Designing a minibinder against a Paracoccus GFA family protein

A valine on one strand of the target, a GFA family protein from Paracoccus, offered a binder both a greasy side chain to cover and a backbone available for hydrogen bonding. Serines and charged residues surrounded it. The structures here were modelled, and every statement about binding rests on calculation rather than experiment.

Target sequence: MSLSGRCLCGAVSFACDRHGTRVHECHCSQCRRWSGLVWAYLTVDWSALSFVRQDGLRWYRHTPKARRGFCGECGATLFFRNDNDPGVDISAGVLDKPTGLHLGEASHAASHGDHCKPGWLR

Starting binder, 91 residues: GRSPFNFERWYDKIQKRRQKGGMKEAEAKKYLRELRKYYRRARRYYRKNKKKLSKKERAELRESVQNGRHKLFALRVMVRLVREEAAARAQ

Predicted starting complex, target first:
Amino acid sequence: MSLSGRCLCGAVSFACDRHGTRVHECHCSQCRRWSGLVWAYLTVDWSALSFVRQDGLRWYRHTPKARRGFCGECGATLFFRNDNDPGVDISAGVLDKPTGLHLGEASHAASHGDHCKPGWLR
Amino acid sequence: GRSPFNFERWYDKIQKRRQKGGMKEAEAKKYLRELRKYYRRARRYYRKNKKKLSKKERAELRESVQNGRHKLFALRVMVRLVREEAAARAQ
């Protein structure tokens, strides 16, 4: 199964031709503040991710070991990556349909906002 | 023990060209044809040489060929996006 995606304005676009089938949702406070509700994502190998455009790509470091990728033009949340980890998390919301992906387990479910419940994206 | 094929380096040149703007569909398709030829050469090299390689050399070559496959897909996406951009400007 192959995936492609882009931010809202197209200044960041990418392709990945090797990936799993599970979308995860994260309810932790960082993901809530960054995404506005819950962050749904797919983990792929960094080596399998290729940029088609990356001129809009910016990285924000909230912690020493991890960074969050977003588009500096339109603000779209795109990536989360620990330095030197083989994987990268990609926002599920920016993937071009069809994806063939399925919702998996929620993480940090106890930290969810009181306006939603874990598994809400089902 | 490095693979004789470097798809990342090849693709980086195309990425830089893409980022400068003005790429037309015909140009993107030309790069796709070139990459397909390079990828086929790497696949033939693997088939002909895999029994002669050490375990480590064989693994490195397989990874390089896999990287070539990733870049082929990315370039097909690039062609599609260049086409979509041209269609959007025509409206």
């Amino acid at each position: 199964m192959s995936l492609s995606g882009r931010c809202l304005c197209g200044a960041v676009s990418f392709a990945c031709d090797r990936h799993g089938t599970r979308v995860h949702e994260c309810h932790c406070s960082q993901c809530r503040r960054w995404s506005g509700l819950v962050w749904a994502y797919l983990t792929v190998d960094w080596s399998a991710l290729s940029f088609v455009r990356q001129d809009g790509l910016r990285w924000y470091r909230h912690t020493p070991k991890a960074r969050r990728g977003f588009c500096g033009e339109c603000g779209a949340t795109l990536f989360f990556r620990n330095d030197n980890d083989p994987g990268v998390d990609i926002s599920a919301g920016v993937l071009d349909k069809p994806t063939g992906l399925h919702l998996g387990e929620a993480s940090h479910a106890a930290s969810h906002g009181d306006h939603c419940k874990p598994g809400w994206l089902r | 023990g490095r693979s004789p094929f470097n798809f990342e380096r090849w693709y980086d040149k195309i990425q830089k060209r893409r980022q400068k703007g003005g790429m037309k569909e015909a140009e993107a398709k030309k790069y796709l044809r070139e990459l397909r030829k390079y990828y086929r050469r790497a696949r033939r090299y693997y088939r002909k040489n895999k029994k002669k390689l050490s375990k480590k050399e064989r693994a490195e070559l397989r990874e390089s060929v896999q990287n070539g496959r990733h870049k082929l897909f990315a370039l097909r996406v690039m062609v599609r996006l260049v086409r979509e951009e041209a269609a959007a400007r025509a409206q």

At the start, the binder's first helix hydrogen bonded to the backbone of that valine, V52, and its neighbour F51. Its third helix lay across the target's strands, from D17 to R6. Each trial mutated the incumbent, meaning the best design so far, and was judged against it.

Trial 1, Q15W+R18W in the first helix, was predicted to impair binding severely. Binder Q15 had bonded to the backbone of target V52, while binder R18 lay against target R53 despite their like charges. The variant could not be placed reliably on the target. The tryptophans may have been too bulky, but neither could be blamed individually.

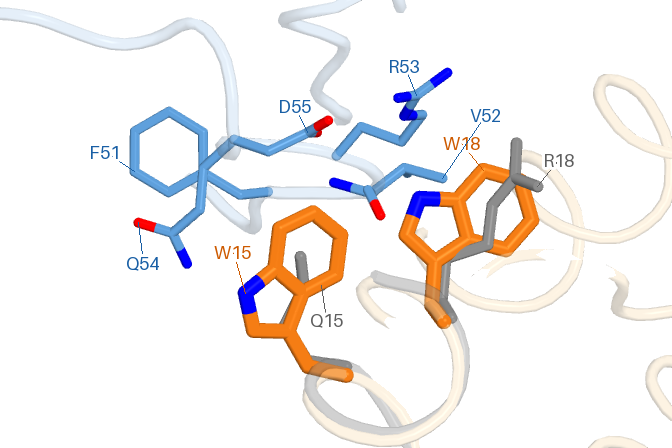
Q15W+R18W is overlaid on the earlier pose, with old side chains gray, new ones orange, and target residues F51 to D55 blue. These views use one predicted model apiece and draw its polar contacts as dashes; the text follows the consensus of the predictions, so the two can differ.

In trial 2, K71N in the third helix was predicted to impair binding greatly. The lysine had hydrogen bonded to target S50, and no dependable arrangement of the complex emerged without it. Asparagine is also polar, but perhaps too short to reach.

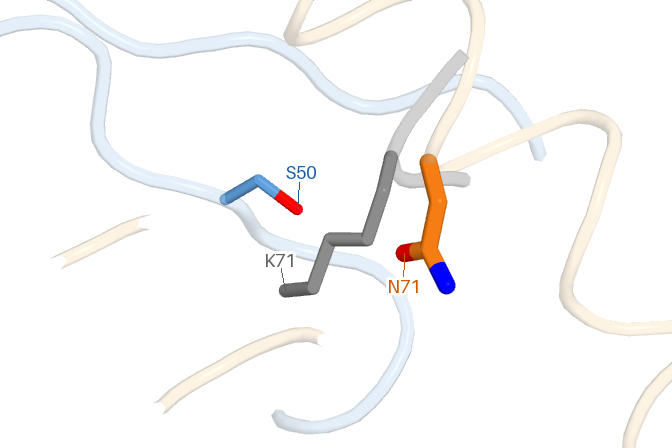
K71N is overlaid on the earlier pose beside target S50.

Trial 3 made H70R, one residue earlier, and was predicted to improve binding. Histidine had hydrogen bonded to target D17 and rested against D17 and A48. Arginine kept that packing and formed a salt bridge with D17, suggesting that a full positive charge suited the carboxylate. Elsewhere, binder E85 paired with target R53, although binder F73 and V77 lost some packing. This variant became the incumbent.

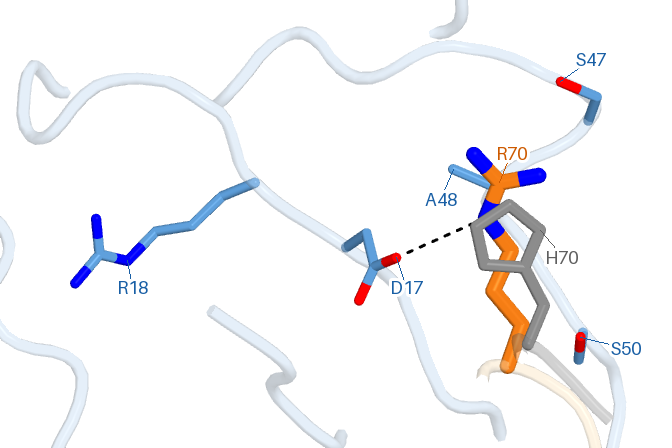
H70R is shown with target D17, S47, A48 and S50.

F73L, in trial 4, was predicted to impair binding sharply. From the third helix, the phenylalanine had covered target S2, L3 and A15, whereas leucine reached only S2. A broad ring probably fitted this patch better than a smaller, branched side chain.

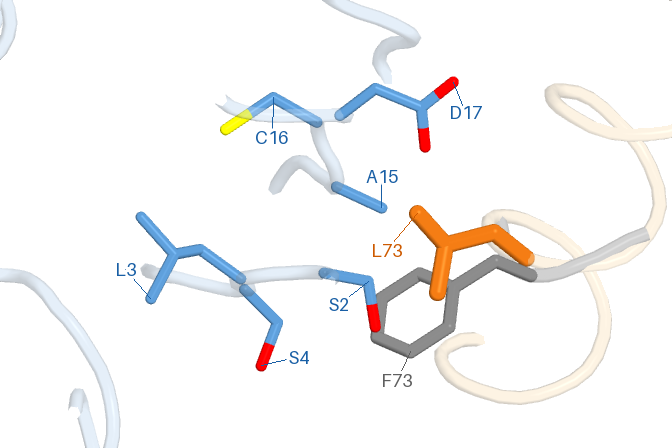
F73L is shown with target S2, L3, S4 and A15.

Trial 5 combined Y11F+R70M, which was predicted to impair binding. In the first helix, Y11 had hydrogen bonded to the backbone of target F51; phenylalanine, lacking the hydroxyl, only grazed that residue. Methionine lay against target A15, C16 and D17 but could not form arginine's salt bridge. Either loss could have been responsible.

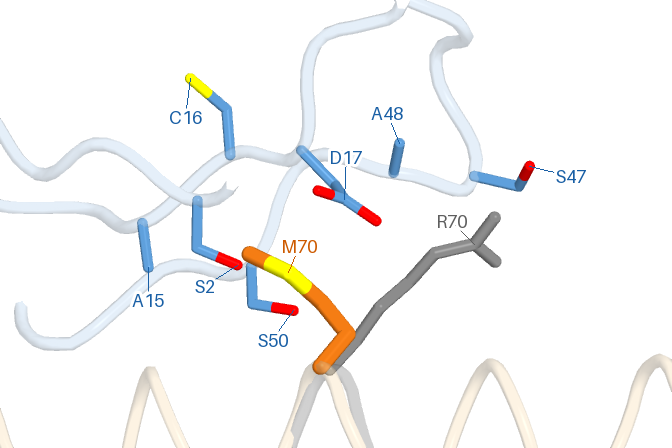
R70M is shown with target A15, C16, D17 and A48.

With K50R+L81Y, trial 6 was predicted to improve binding. Binder position 50, in the second helix, had no lasting target contact before or after. In the third helix, L81 had only brushed target S13 and V52, but tyrosine packed against R6, S13 and D96 and hydrogen bonded to D96 and the G5 backbone. Binder Q19 also met target D55, while the bridge from binder E85 disappeared. The contacts pointed to the tyrosine, though this trial did not separate the mutations. Both were carried forward.

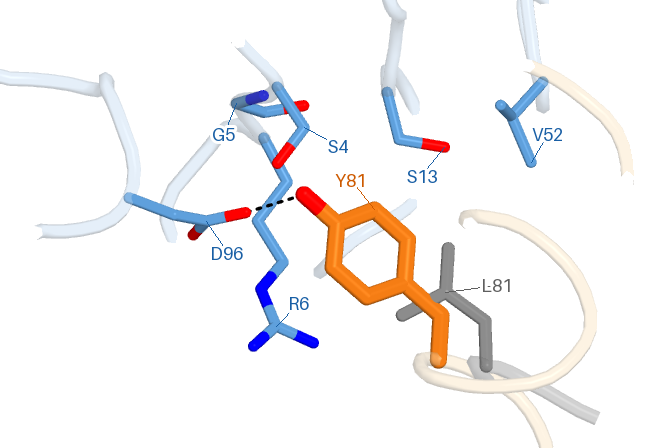
L81Y is shown with target G5, R6, S13 and D96.

Trial 7, Y11V, was predicted to impair binding heavily. Valine lost the bond to the target's F51 backbone and made no consistent contact, presumably being too short to cross the gap. The salt bridge between binder R70 and target D17 also vanished.

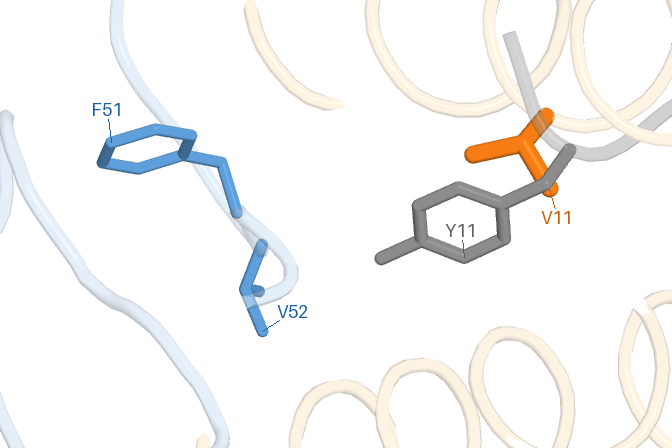
Y11V is shown beside target F51 and V52.

Y11K followed in trial 8 and was predicted to impair binding severely. The complex was too uncertain for new contacts to be read. Lysine is long and can donate hydrogen bonds, but its flexible, charged chain may be a poor substitute for a ring holding a hydroxyl against target F51.

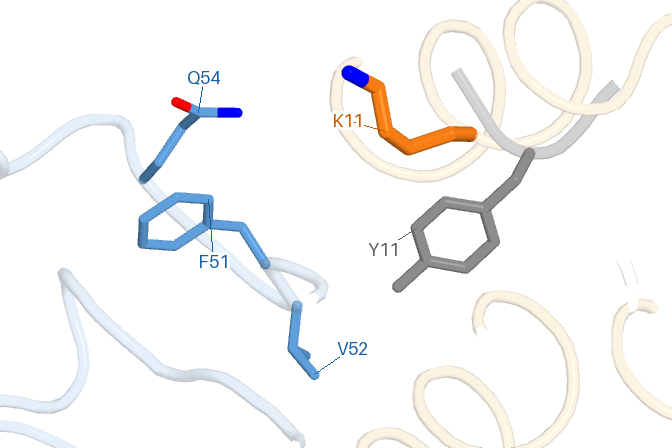
Y11K is shown with target F51, V52 and Q54.

In trial 9, Y81N was predicted to impair binding greatly. Asparagine hydrogen bonded to target R6 and S13, but gave up the tyrosine's packing and its bonds to G5 and D96. This single mutation showed that binder position 81 mattered, and suggested that polar contacts from a small residue were not enough.

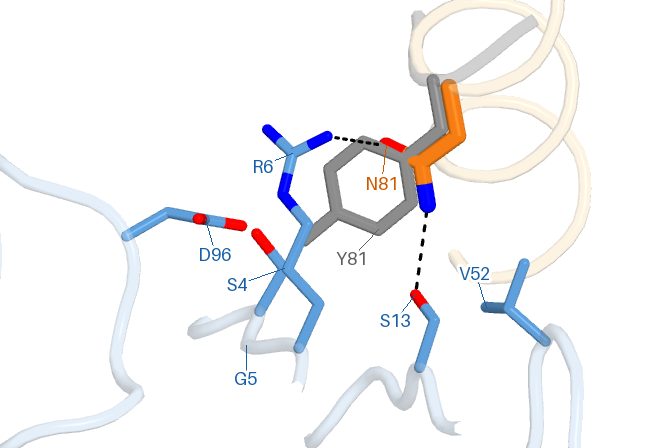
Y81N is shown among target G5, R6, S13 and D96.

Trial 10 paired Y11L+R70Y and was predicted to impair binding by a wide margin. Leucine merely skimmed target S50 and F51, without the backbone bond. Tyrosine at binder position 70 still touched target D17, but lost arginine's salt bridge, its packing against A48 and a bond to the S47 backbone. The cost could not be divided between them.

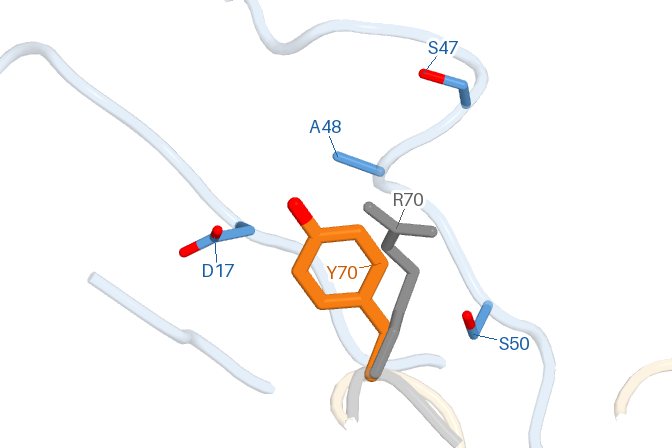
R70Y is shown with target D17, S47, A48 and S50.

M78A, in trial 11, was predicted to impair binding strongly. This third-helix methionine had covered target V52, which alanine scarcely reached. Binder Q15 and Q19 also lost contacts with target F51, Q54 and D55, so the methionine may have helped seat the first helix too.

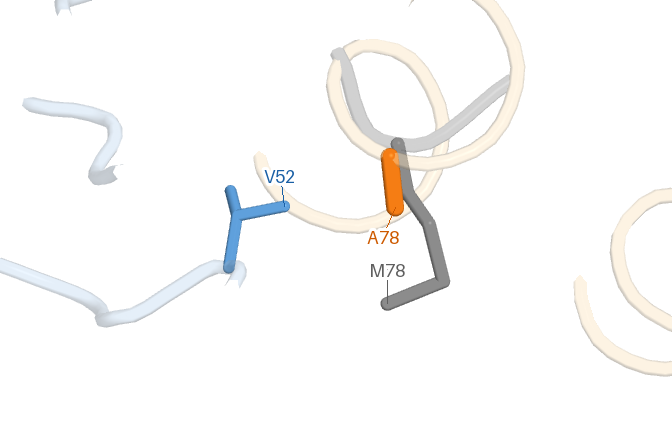
M78A is shown beside target V52.

Trial 12 introduced Y81R, which was predicted to impair binding. Arginine kept the bond to the target's G5 backbone, bonded to S13 and formed a salt bridge with D96. However, it no longer packed against S13 or D96, and it put a positive charge beside target R6. Repulsion and lost packing plausibly outweighed the new bridge.

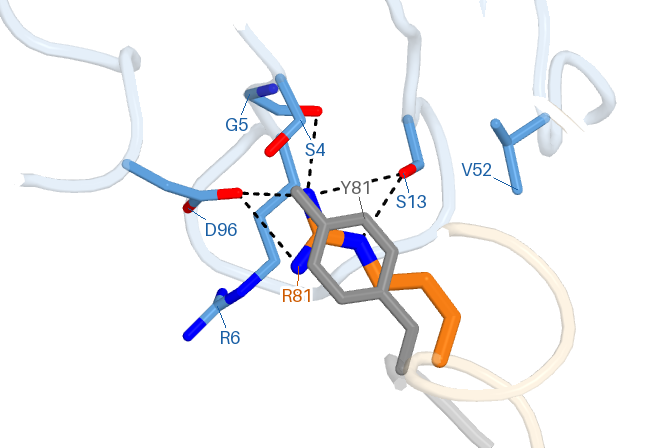
Y81R is shown among target G5, R6, S13 and D96.

In trial 13, R70K+R80Y was predicted to impair binding. Lysine still touched target D17 and bonded to the S47 backbone but, despite its charge, made no salt bridge, and it lost contact with A48. Further along the third helix, R80 had bonded to target S4 and paired with D96, whereas tyrosine only brushed D96. Either mutation might explain the result.

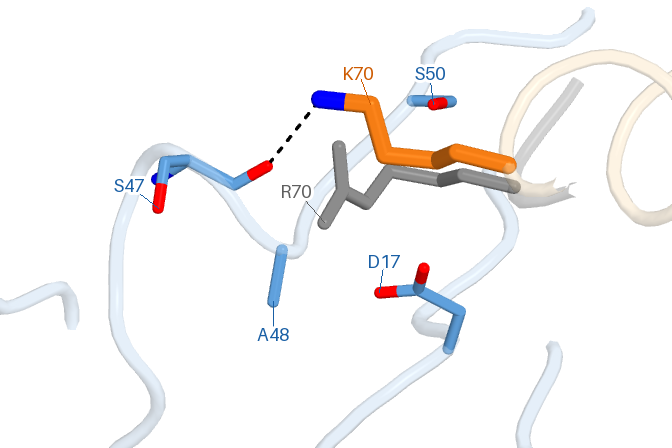
R70K is shown with target D17, S47, A48 and S50.

Trial 14, Q15R, was predicted to improve binding. In the incumbent, the glutamine had packed against target F51 and hydrogen bonded to its backbone and to Q54. Arginine lay along both F51 and V52 without those bonds. Binder Q19 gained packing against target R53, while binder R70 lost its packing against target D17. Arginine's long chain may have covered the strand better, though the contacts did not clearly explain the gain. The mutation was kept.

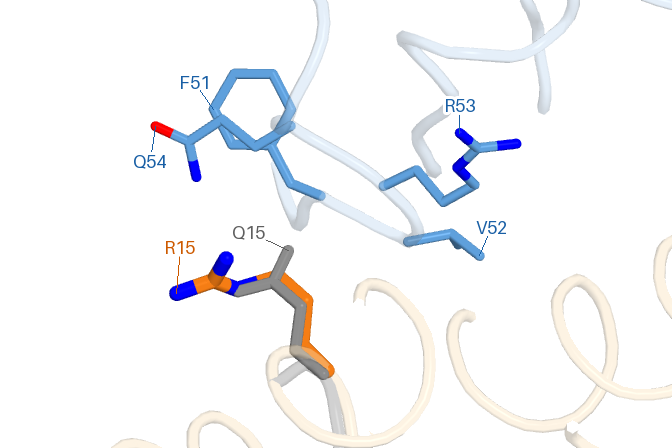
Q15R is shown with target F51, V52, R53 and Q54.

R15Q+E84R, in trial 15, was predicted to impair binding. The restored glutamine traded packing against target V52 for backbone bonds to F51 and V52. In the third helix, E84 had formed a salt bridge with target R6, and arginine set like charges together instead. That repulsion probably hurt, but the variant also undid the preceding gain.

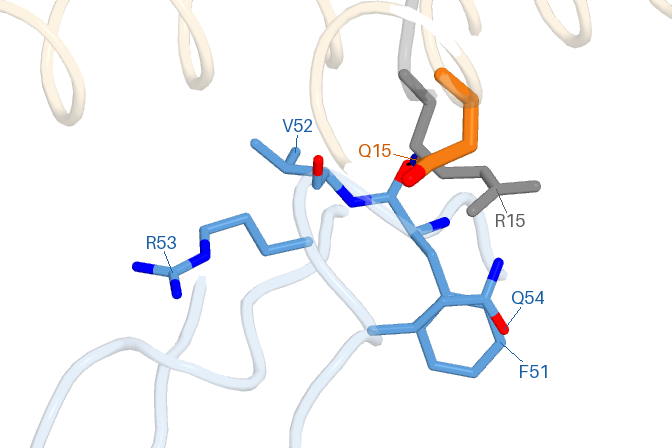
R15Q is shown with target F51, V52, R53 and Q54.

Trial 16 made M78V and was predicted to impair binding greatly. Valine still packed against target V52, as methionine had, so its own contacts did not explain the size of the effect. Binder R15 left target V52 and bonded to Q54, hinting at a rearrangement. Valine's short, beta-branched side chain also tends to suit helices poorly.

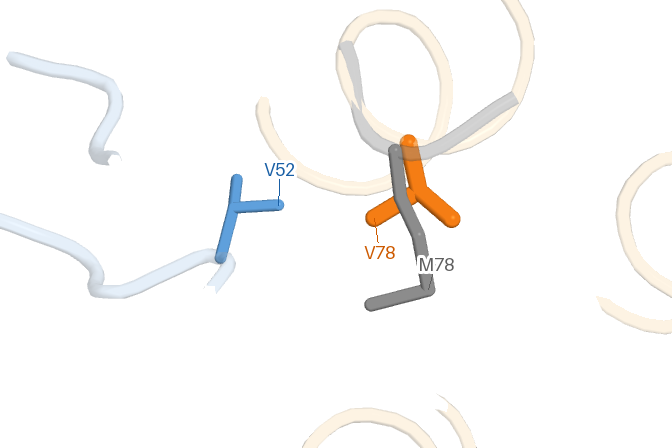
M78V is shown beside target V52.

The best design overall came from trial 14 and carried Q15R+K50R+H70R+L81Y. It was predicted to bind far better than the start, with a confidently modelled interface.

Final binder: GRSPFNFERWYDKIRKRRQKGGMKEAEAKKYLRELRKYYRRARRYYRKNRKKLSKKERAELRESVQNGRRKLFALRVMVRYVREEAAARAQ

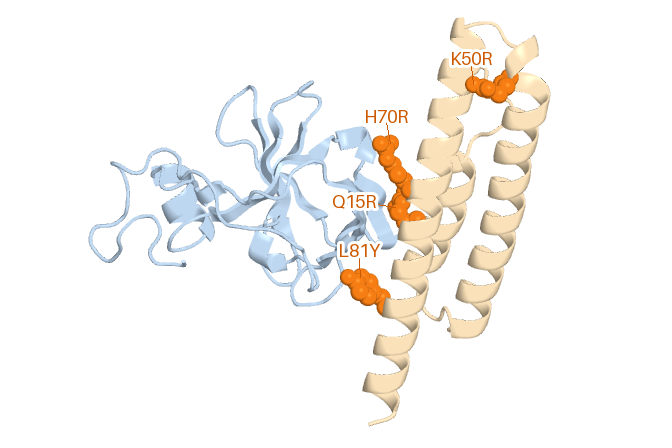
The final complex is shown with the target pale blue, the binder pale orange and the side chains that differ from the start as orange spheres.

Against this target, the predictions favored a hydrophobic centre on the binder's third helix, with an aromatic ring at 73 over target S2, L3 and A15, and a long methionine at 78 against target V52. Around it they favored arginine at 70 for target D17, lysine at 71 for target S50, and tyrosine at 81, combining packing with hydrogen bonding near target R6 and D96. On the first helix they preferred tyrosine at 11 and arginine at 15, facing target F51 and V52. Binder R80 and E84 complemented the charges of target D96 and R6, though neither was tested alone. The changes to avoid, by these predictions, were shortening the anchoring side chains, replacing Y11, placing positive charge beside target R6, and putting tryptophans at binder positions 15 and 18 together.